The target is molybdenum cofactor guanylyltransferase from Pseudomonadota.

Target sequence: MSLIIGLVLAGGAGRRMGGVDKGLQPWRGEPLACHVLRALQPQVSQLLVSANRHGETYASFGHPVLADPSGLAFAGPLAGMLAGLQAIPDDAWLLTAPCDSPQPPADLAARLLAATQPPGCDEPLPLAFAQAQREHPTHALLHARLREPLANYLASGGRAVLRWMREQPHGVARFSNEAAFANFNHLADLTS

Starting binder: MTQEEKYEEFKKALRKYMKEQGDKQKLTEKERRQAFKFYQNIASVNSSPKAIKIFLKFILRLLK

Predicted complex (target, then binder):
């Protein structure tokens, strides 16, 4: 049985929302990050939050809060993923989802895990990410052994999530519902 | 405070929490050092007593 730890990515600077912390913006009476945490909780063994700001507030949601690794603050989603990989056992998986997609699929972990095990493959692939109409690489499953290649990419100055993921042995989990991956990028999105 | 002094303080906090919870699992030095590496990351963001307990609960579940 695979150990899967969830990580909600809340470390962005919020540029499209005027610098506000998007994960803390209320939607349907609760912060966006809380919706994601609740959706992931039945799919994983435990949960983590990646956040560089408002650590006490994020911690009040009941899960440990991780800063980006030293020297990588606000360096994009891959920095948060590296922090998460450093916080799990060597034989565990990290399931990620961004805080601005508050309705991730209920079978996200199961579909991503299946995508690491294509037919005819004896060893699991270390990475899978979601695709509906578009690729959604911040909805991903990463094996802990990706720590070193990810750290090396970030140290070289790389920041492009999909580019890095395509360079790894990987699977793609296909979903029919693009709306489950919709980003809430503007304050007007929060009124719906 | 040196890294070793911080590690000793972390071990005290972990033992205290385990005693409070009735958790009798035995941890190897490798497991304690792994937990300490993770602990240092959380201390850079939030070191409140509530956050520390959340971390200790998390790490103990990982080590089972």
């Amino acid at each position: 049985m695979s150990l899967i730890i969830g990580l909600v990515l809340a470390g962005g600077a919020g540029r499209r929302m005027g610098g506000v912390d998007k994960g803390l913006q209320p939607w349907r009476g609760e912060p966006l990050a809380c919706h994601v945490l609740r959706a992931l909780q039945p799919q994983v063994s435990q949960l983590l939050v990646s956040a560089n700001r408002h650590g006490e507030t994020y911690a009040s949601f009941g899960h440990p809060v991780l800063a980006d690794p030293s020297g990588l603050a606000f360096a994009g989603p891959l920095a948060g993923m590296l922090a998460g990989l450093q916080a799990i056992p060597d034989d565990a998986w990290l399931l990620t989802a961004p805080c601005d997609s508050p309705q991730p699929p209920a079978d996200l972990a199961a579909r991503l895990l299946a995508a690491t095990q294509p037919p005819g493959c004896d060893e699991p692939l270390p990475l899978a990410f979601a695709q509906a109409q578009r690729e959604h690489p911040t909805h991903a499953l990463l094996h802990a052994r990706l720590r070193e290649p990810l750290a090396n990419y970030l140290a070289s100055g790389g920041r492009a999530v999909l580019r890095w993921m395509r360079e790894q042995p990987h699977g793609v989990a296909r979903f029919s519902n693009e709306a489950a991956f919709a980003n809430f990028n503007h304050l007007a999105d929060l009124t719906s | 405070m040196t890294q070793e002094e911080k590690y000793e303080e972390f071990k005290k906090a972990l033992r205290k929490y385990m005693k409070e919870q009735g958790d009798k699992q035995k941890l190897t030095e490798k497991e304690r050092r792994q937990a300490f590496k993770f602990y240092q990351n959380i201390a850079s963001v939030n070191s409140s007593p509530k956050a520390i307990k959340i971390f200790l609960k998390f790490i103990l579940r990982l080590l089972k």

All structures and binding outcomes here are computed predictions, not measurements.

## Variant 1: I54S

Problem: What does I54S do in the binder's third helix?

Solution: It is predicted to bind worse. I54 rests against target G62, H63 and P64, and with serine the binder has no reliable placement. The small polar side chain probably covers this loop poorly. The parent stays.

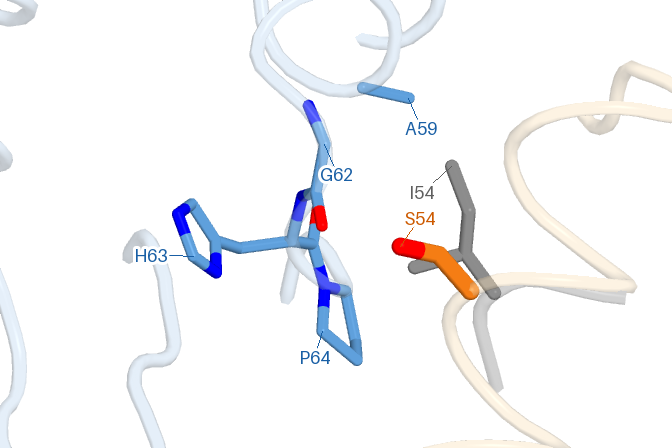
I54S near target G62, H63 and P64, with the old side chain gray, the new orange and the target blue. These views use one predicted model apiece and draw its polar contacts as dashes; a bond that most other predictions lack is treated as absent in the text.

## Variant 2: F58I

Problem: How does F58I, in the same helix, fare?

Solution: It comes out far behind in the prediction. F58 touches target I5, Q46, L48 and P64, with a backbone hydrogen bond to Q46. Isoleucine yields no dependable complex, perhaps because it cannot span this patch as a ring does. F58 remains.

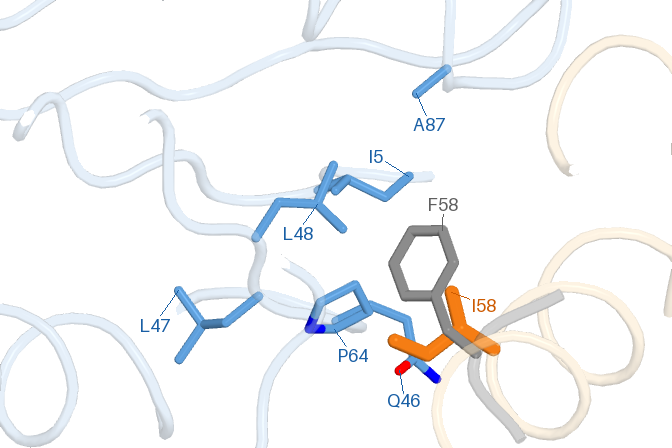
F58I beside target I5, Q46, L48 and P64.

## Variant 3: L62E

Problem: What follows from L62E, near the binder's C-terminus?

Solution: The change is predicted to be very damaging. L62 meets target I5 and P89, nonpolar neighbours that probably suit a charge poorly. With glutamate the docking is uncertain, and leucine stays.

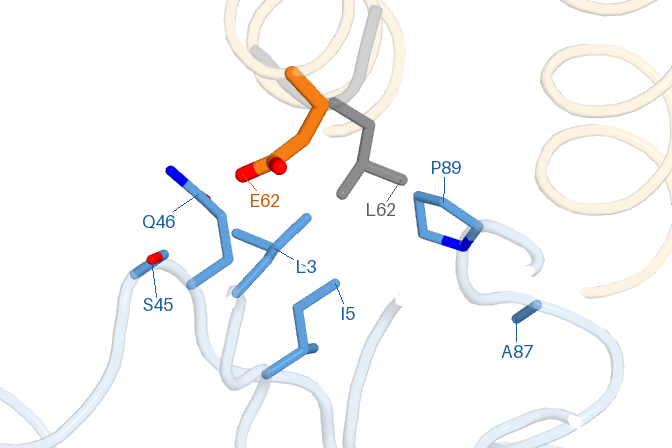
L62E near target I5 and P89.

## Variant 4: N41W

Problem: What does N41W do in the binder's second helix?

Solution: Binding is much less likely, by the model. N41 lies against target L66. Tryptophan may be too bulky here, though there is no trustworthy complex to confirm it. The parent is kept.

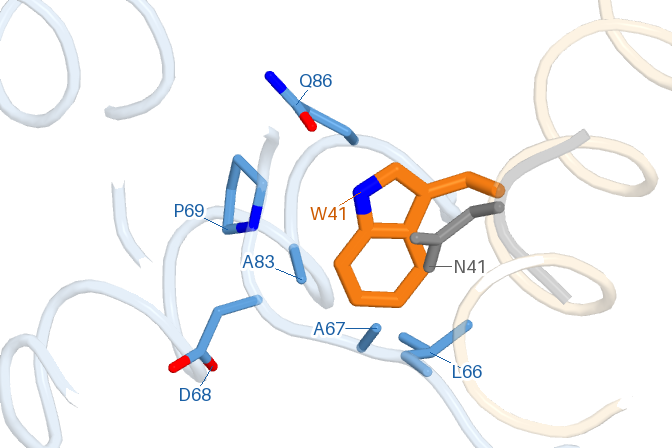
N41W laid onto the parent's pose, near target L66 and A67.

## Variant 5: F58W

Problem: How does the binder respond to F58W?

Solution: It is predicted to bind far better. Tryptophan keeps phenylalanine's contacts with target I5, Q46, L48 and P64 and adds a hydrogen bond to the target's L47 backbone. A broad ring bearing an NH donor plausibly suits this nonpolar patch beside a strand. This becomes the parent.

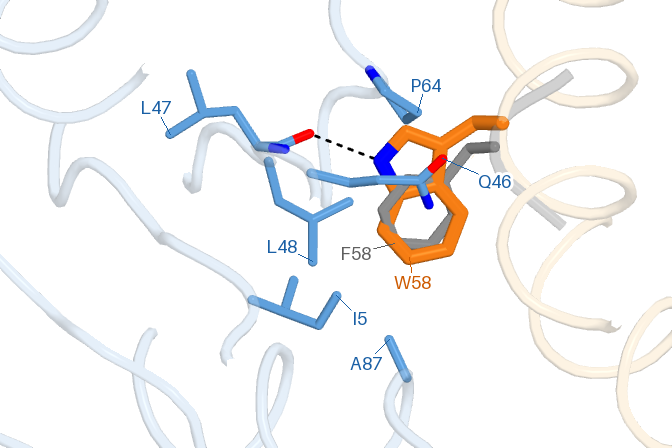
F58W beside target Q46, L47, L48 and P64.

## Variant 6: N41Y

Problem: With W58 in the binder, what does N41Y do?

Solution: It falls far behind in the prediction. In this parent, N41 touches target L66 and hydrogen-bonds to the A67 backbone. Tyrosine leaves the binder without a settled position, suggesting that a large ring cannot replace the compact amide. N41 stays.

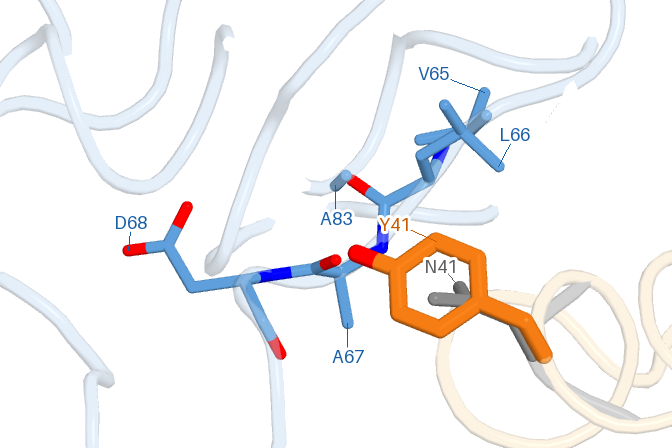
N41Y laid onto the parent's pose, beside target L66 and A67.

## Variant 7: I42H and L62K

Problem: What happens when the binder takes I42H in helix 2 and L62K in helix 3?

Solution: The pair is predicted to bind far worse, and the binder shifts. H42 keeps target L66 and bonds to the A67 backbone but loses P64, while K62 leaves target I5 and P89 for A87. Binder N41 also loses its contacts. Polar groups may suit these nonpolar patches poorly, but neither change is isolated. Both are dropped.

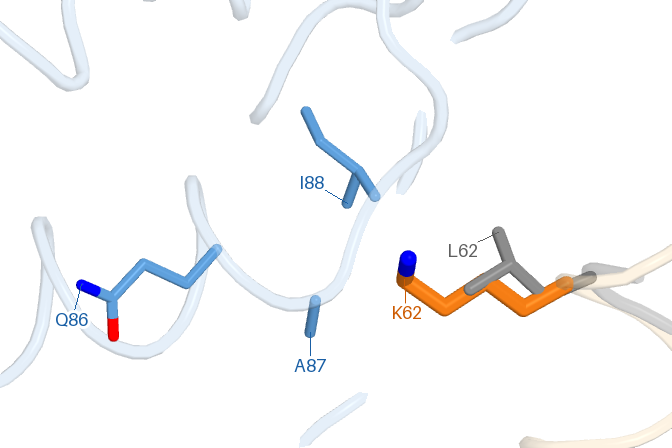
L62K near target Q86, A87 and I88, with the parent laid onto the new pose.

## Variant 8: F38V

Problem: How does F38V, in the binder's second helix, compare?

Solution: It comes out far ahead in the prediction. Valine touches target A87, as phenylalanine does, and binder Q34 gains a hydrogen bond to the target's I88 backbone. The smaller side chain may let the helix settle more closely. V38 is carried forward with W58.

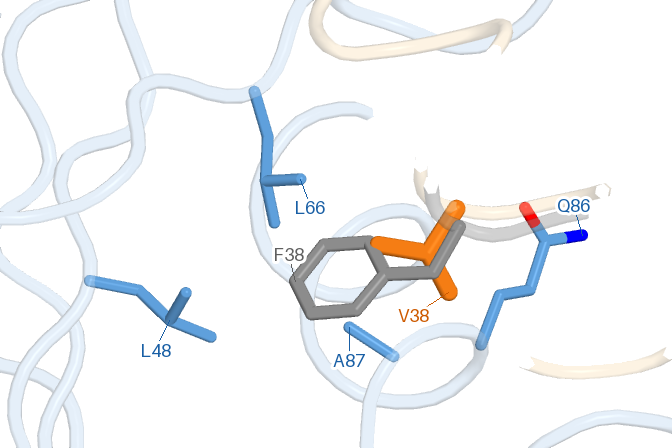
F38V near target L48, L66 and A87.

## Variant 9: I54Y

Problem: What is the effect of I54Y on the binder?

Solution: The change is predicted to be strongly damaging. Isoleucine's fit against target G62, H63 and P64 gives way to an uncertain complex. Since serine also loses here, both size and nonpolar character may matter. I54 remains.

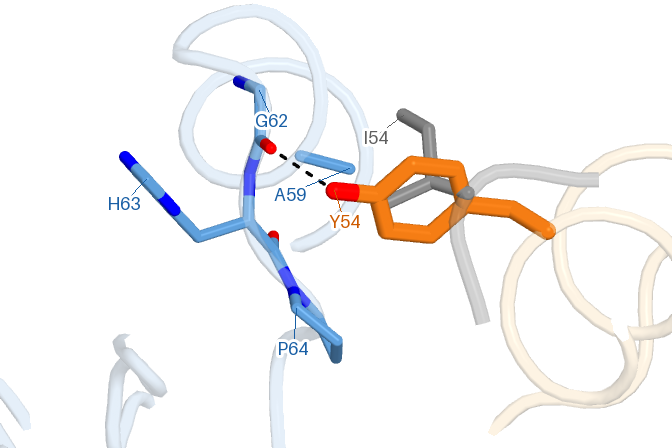
I54Y beside target G62, H63 and P64.

## Variant 10: N41F and W58Y

Problem: How does the binder fare with N41F and W58Y together?

Solution: It is far less likely to bind, by the model. The binder moves, and F41 trades target L66 and A67, including the backbone bond, for A83, Q86 and A87. Y58 hydrogen-bonds to the target backbone at A87 instead of L47. Losing either original bond could contribute. Neither change is kept.

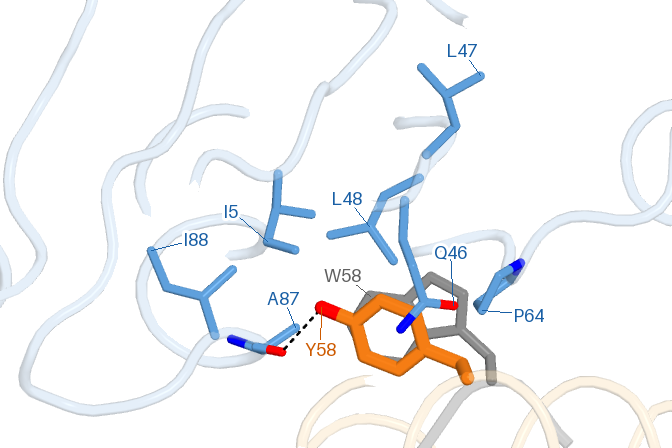
W58Y near target Q46, L47, L48 and A87.

## Variant 11: V38F and I54F

Problem: What do the binder changes V38F and I54F produce?

Solution: Predicted binding is far worse, with no reliable arrangement. In the parent, V38 meets target A87 and I54 covers the target's G62–P64 loop. Earlier variants suggest that a ring could be too bulky at either site. The parent stays.

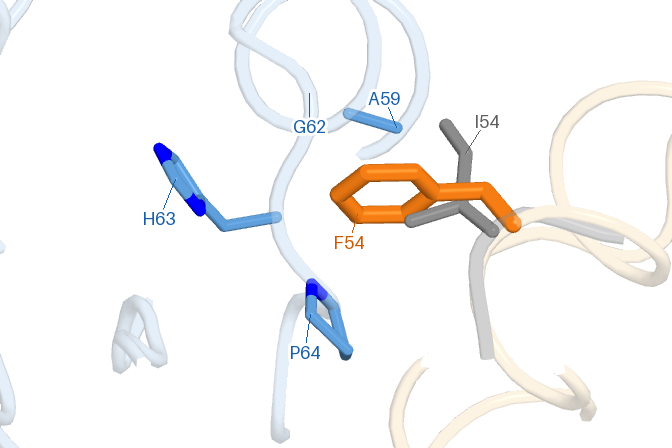
I54F laid onto the parent's pose, near target G62, H63 and P64.

## Variant 12: N41V

Problem: How does N41V affect the binder?

Solution: It is predicted to be very damaging. Valine still touches target L66 but loses the A67 contact and backbone bond. Binder K30 also loses its salt bridge to target D90, and binder Q34 its bond to target I88. Valine is small, so the amide's chemistry probably matters as well as its size. N41 is retained.

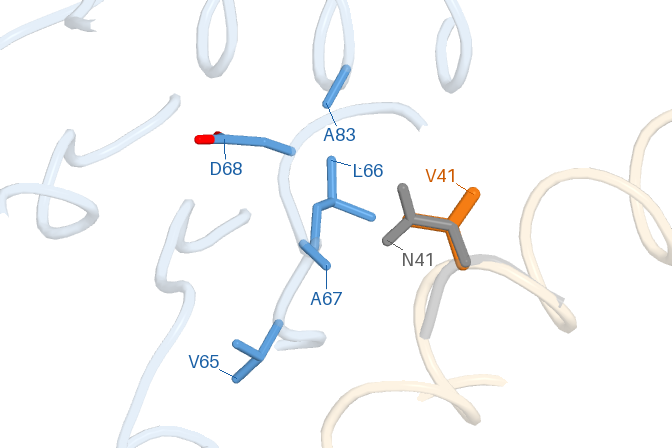
N41V beside target L66 and A67.

## Variant 13: Q34D and W58F

Problem: What results from Q34D, in the binder's second helix, plus W58F?

Solution: The pair is predicted to be tolerated, about level with the parent. D34 gives up the bond to target I88 and finds no stable partner. F58 occupies tryptophan's patch and touches target I5 but lacks the L47 bond. Given variant 5, these contacts do not explain the tie. The parent stands.

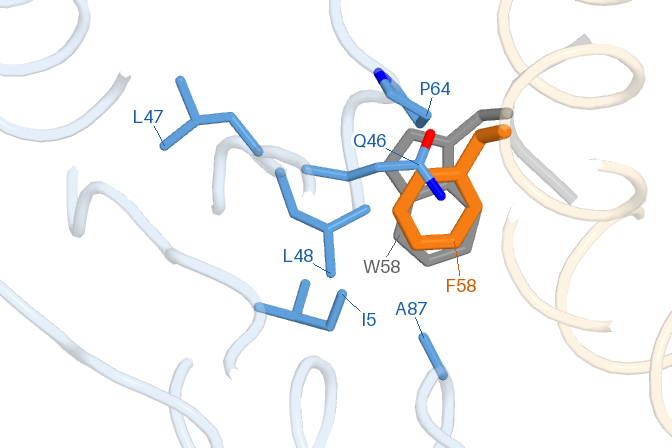
W58F near target I5, Q46, L47 and L48.

## Variant 14: Q34F and R61N

Problem: What happens with Q34F plus R61N, in the binder's third helix?

Solution: The pair is predicted to be highly advantageous. F34 replaces a hydrogen bond to the target's I88 backbone with packing against A87 and I88. N61 still touches target Q46 and bonds to it instead of the S45 backbone. Added nonpolar contact, the shorter polar side chain or both may help. Both changes enter the parent.

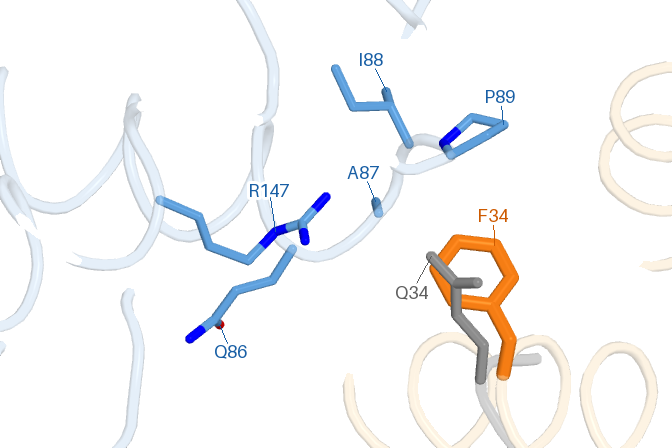
Q34F beside target A87, I88 and P89.

## Variant 15: W58S

Problem: What does W58S do to this binder?

Solution: It comes out far behind in the prediction. Serine hydrogen-bonds to target Q46 and touches P64, but loses L48 and the L47 bond. Binder N61 also loses its bond to Q46. Polar contact apparently cannot replace a ring's coverage. W58 stays.

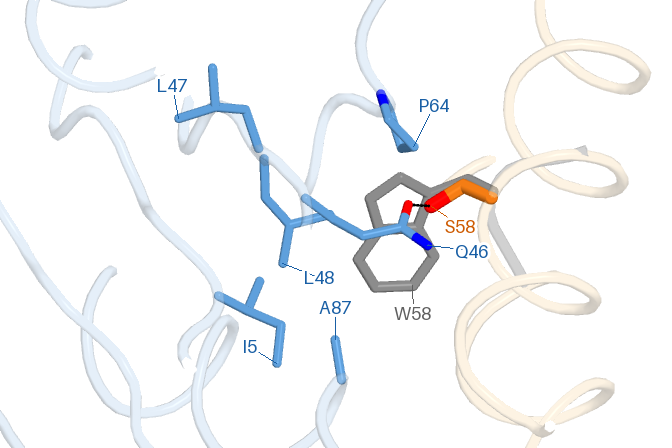
W58S near target Q46, L47, L48 and P64.

## Variant 16: I42F

Problem: How does the binder change I42F compare?

Solution: It is predicted to bind worse. I42 spans target P64, V65 and L66, whereas phenylalanine reaches only P64. The branched side chain seems to follow this loop better, and it is kept.

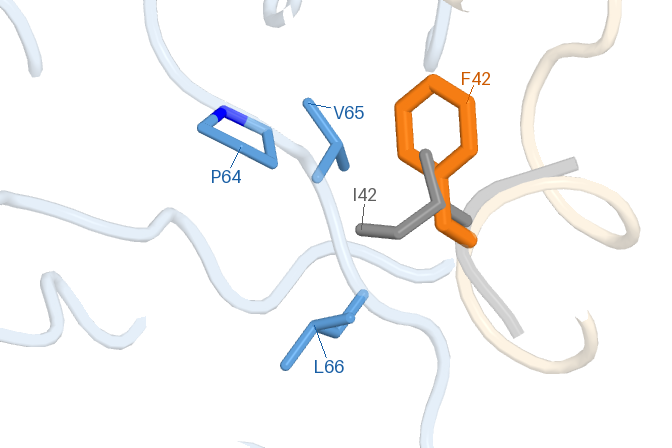
I42F beside target P64, V65 and L66.

## Variant 17: N41L and L62F

Problem: What follows from N41L and L62F in the binder?

Solution: Binding is much less likely, by the model, and no dependable complex emerges. Leucine lacks the amide of N41, which bonds to target A67, while phenylalanine may crowd target I5 and P89. Their effects cannot be separated, and the parent remains.

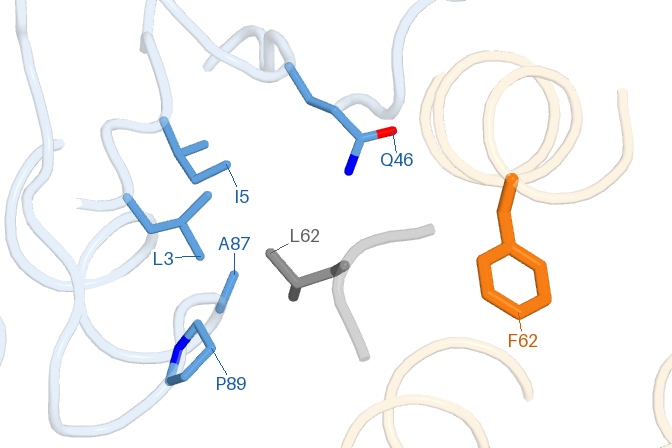
L62F laid onto the parent's pose, near target I5 and P89.

## What the target favors

The best design is variant 14, carrying Q34F, F38V, F58W and R61N. It is predicted to bind far better than the start, with a confidently modelled interface.

Final binder: MTQEEKYEEFKKALRKYMKEQGDKQKLTEKERRFAFKVYQNIASVNSSPKAIKIFLKWILNLLK

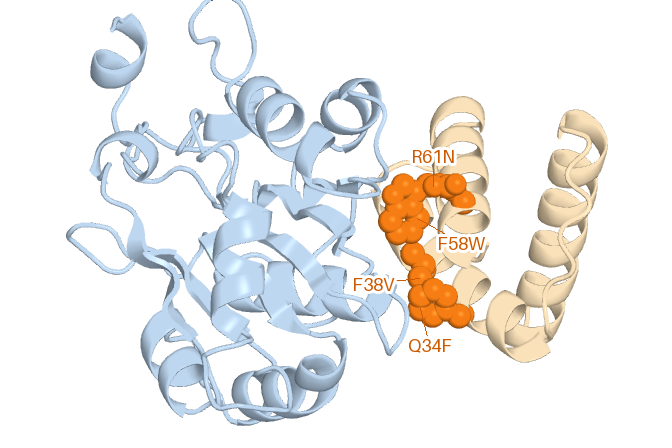
The final complex, with the target pale blue, the binder pale orange and side chains that differ from the start as orange spheres.

The predictions favor two binder helices covering largely nonpolar target surface and hydrogen-bonding to its backbone. On helix 3, position 58 needs an aromatic ring against target Q46, L48 and P64. Tryptophan adds the L47 bond, although phenylalanine ties in one paired variant. Binder I54 and L62 supply aliphatic contacts on either side.

On helix 2, the predictions favor a small valine at 38 beside target A87, asparagine at 41 for the target's A67 backbone, and isoleucine at 42 along target P64–L66. Binder F34 and N61 are favored as a pair. Binder V45 and N46 also touch the target, but no alternatives are tested.

The predictions argue against rings at binder positions 38, 41, 42 and 54, losing the amide at 41, serine at 54, non-aromatic residues at 58, and charge at 62, most clearly glutamate.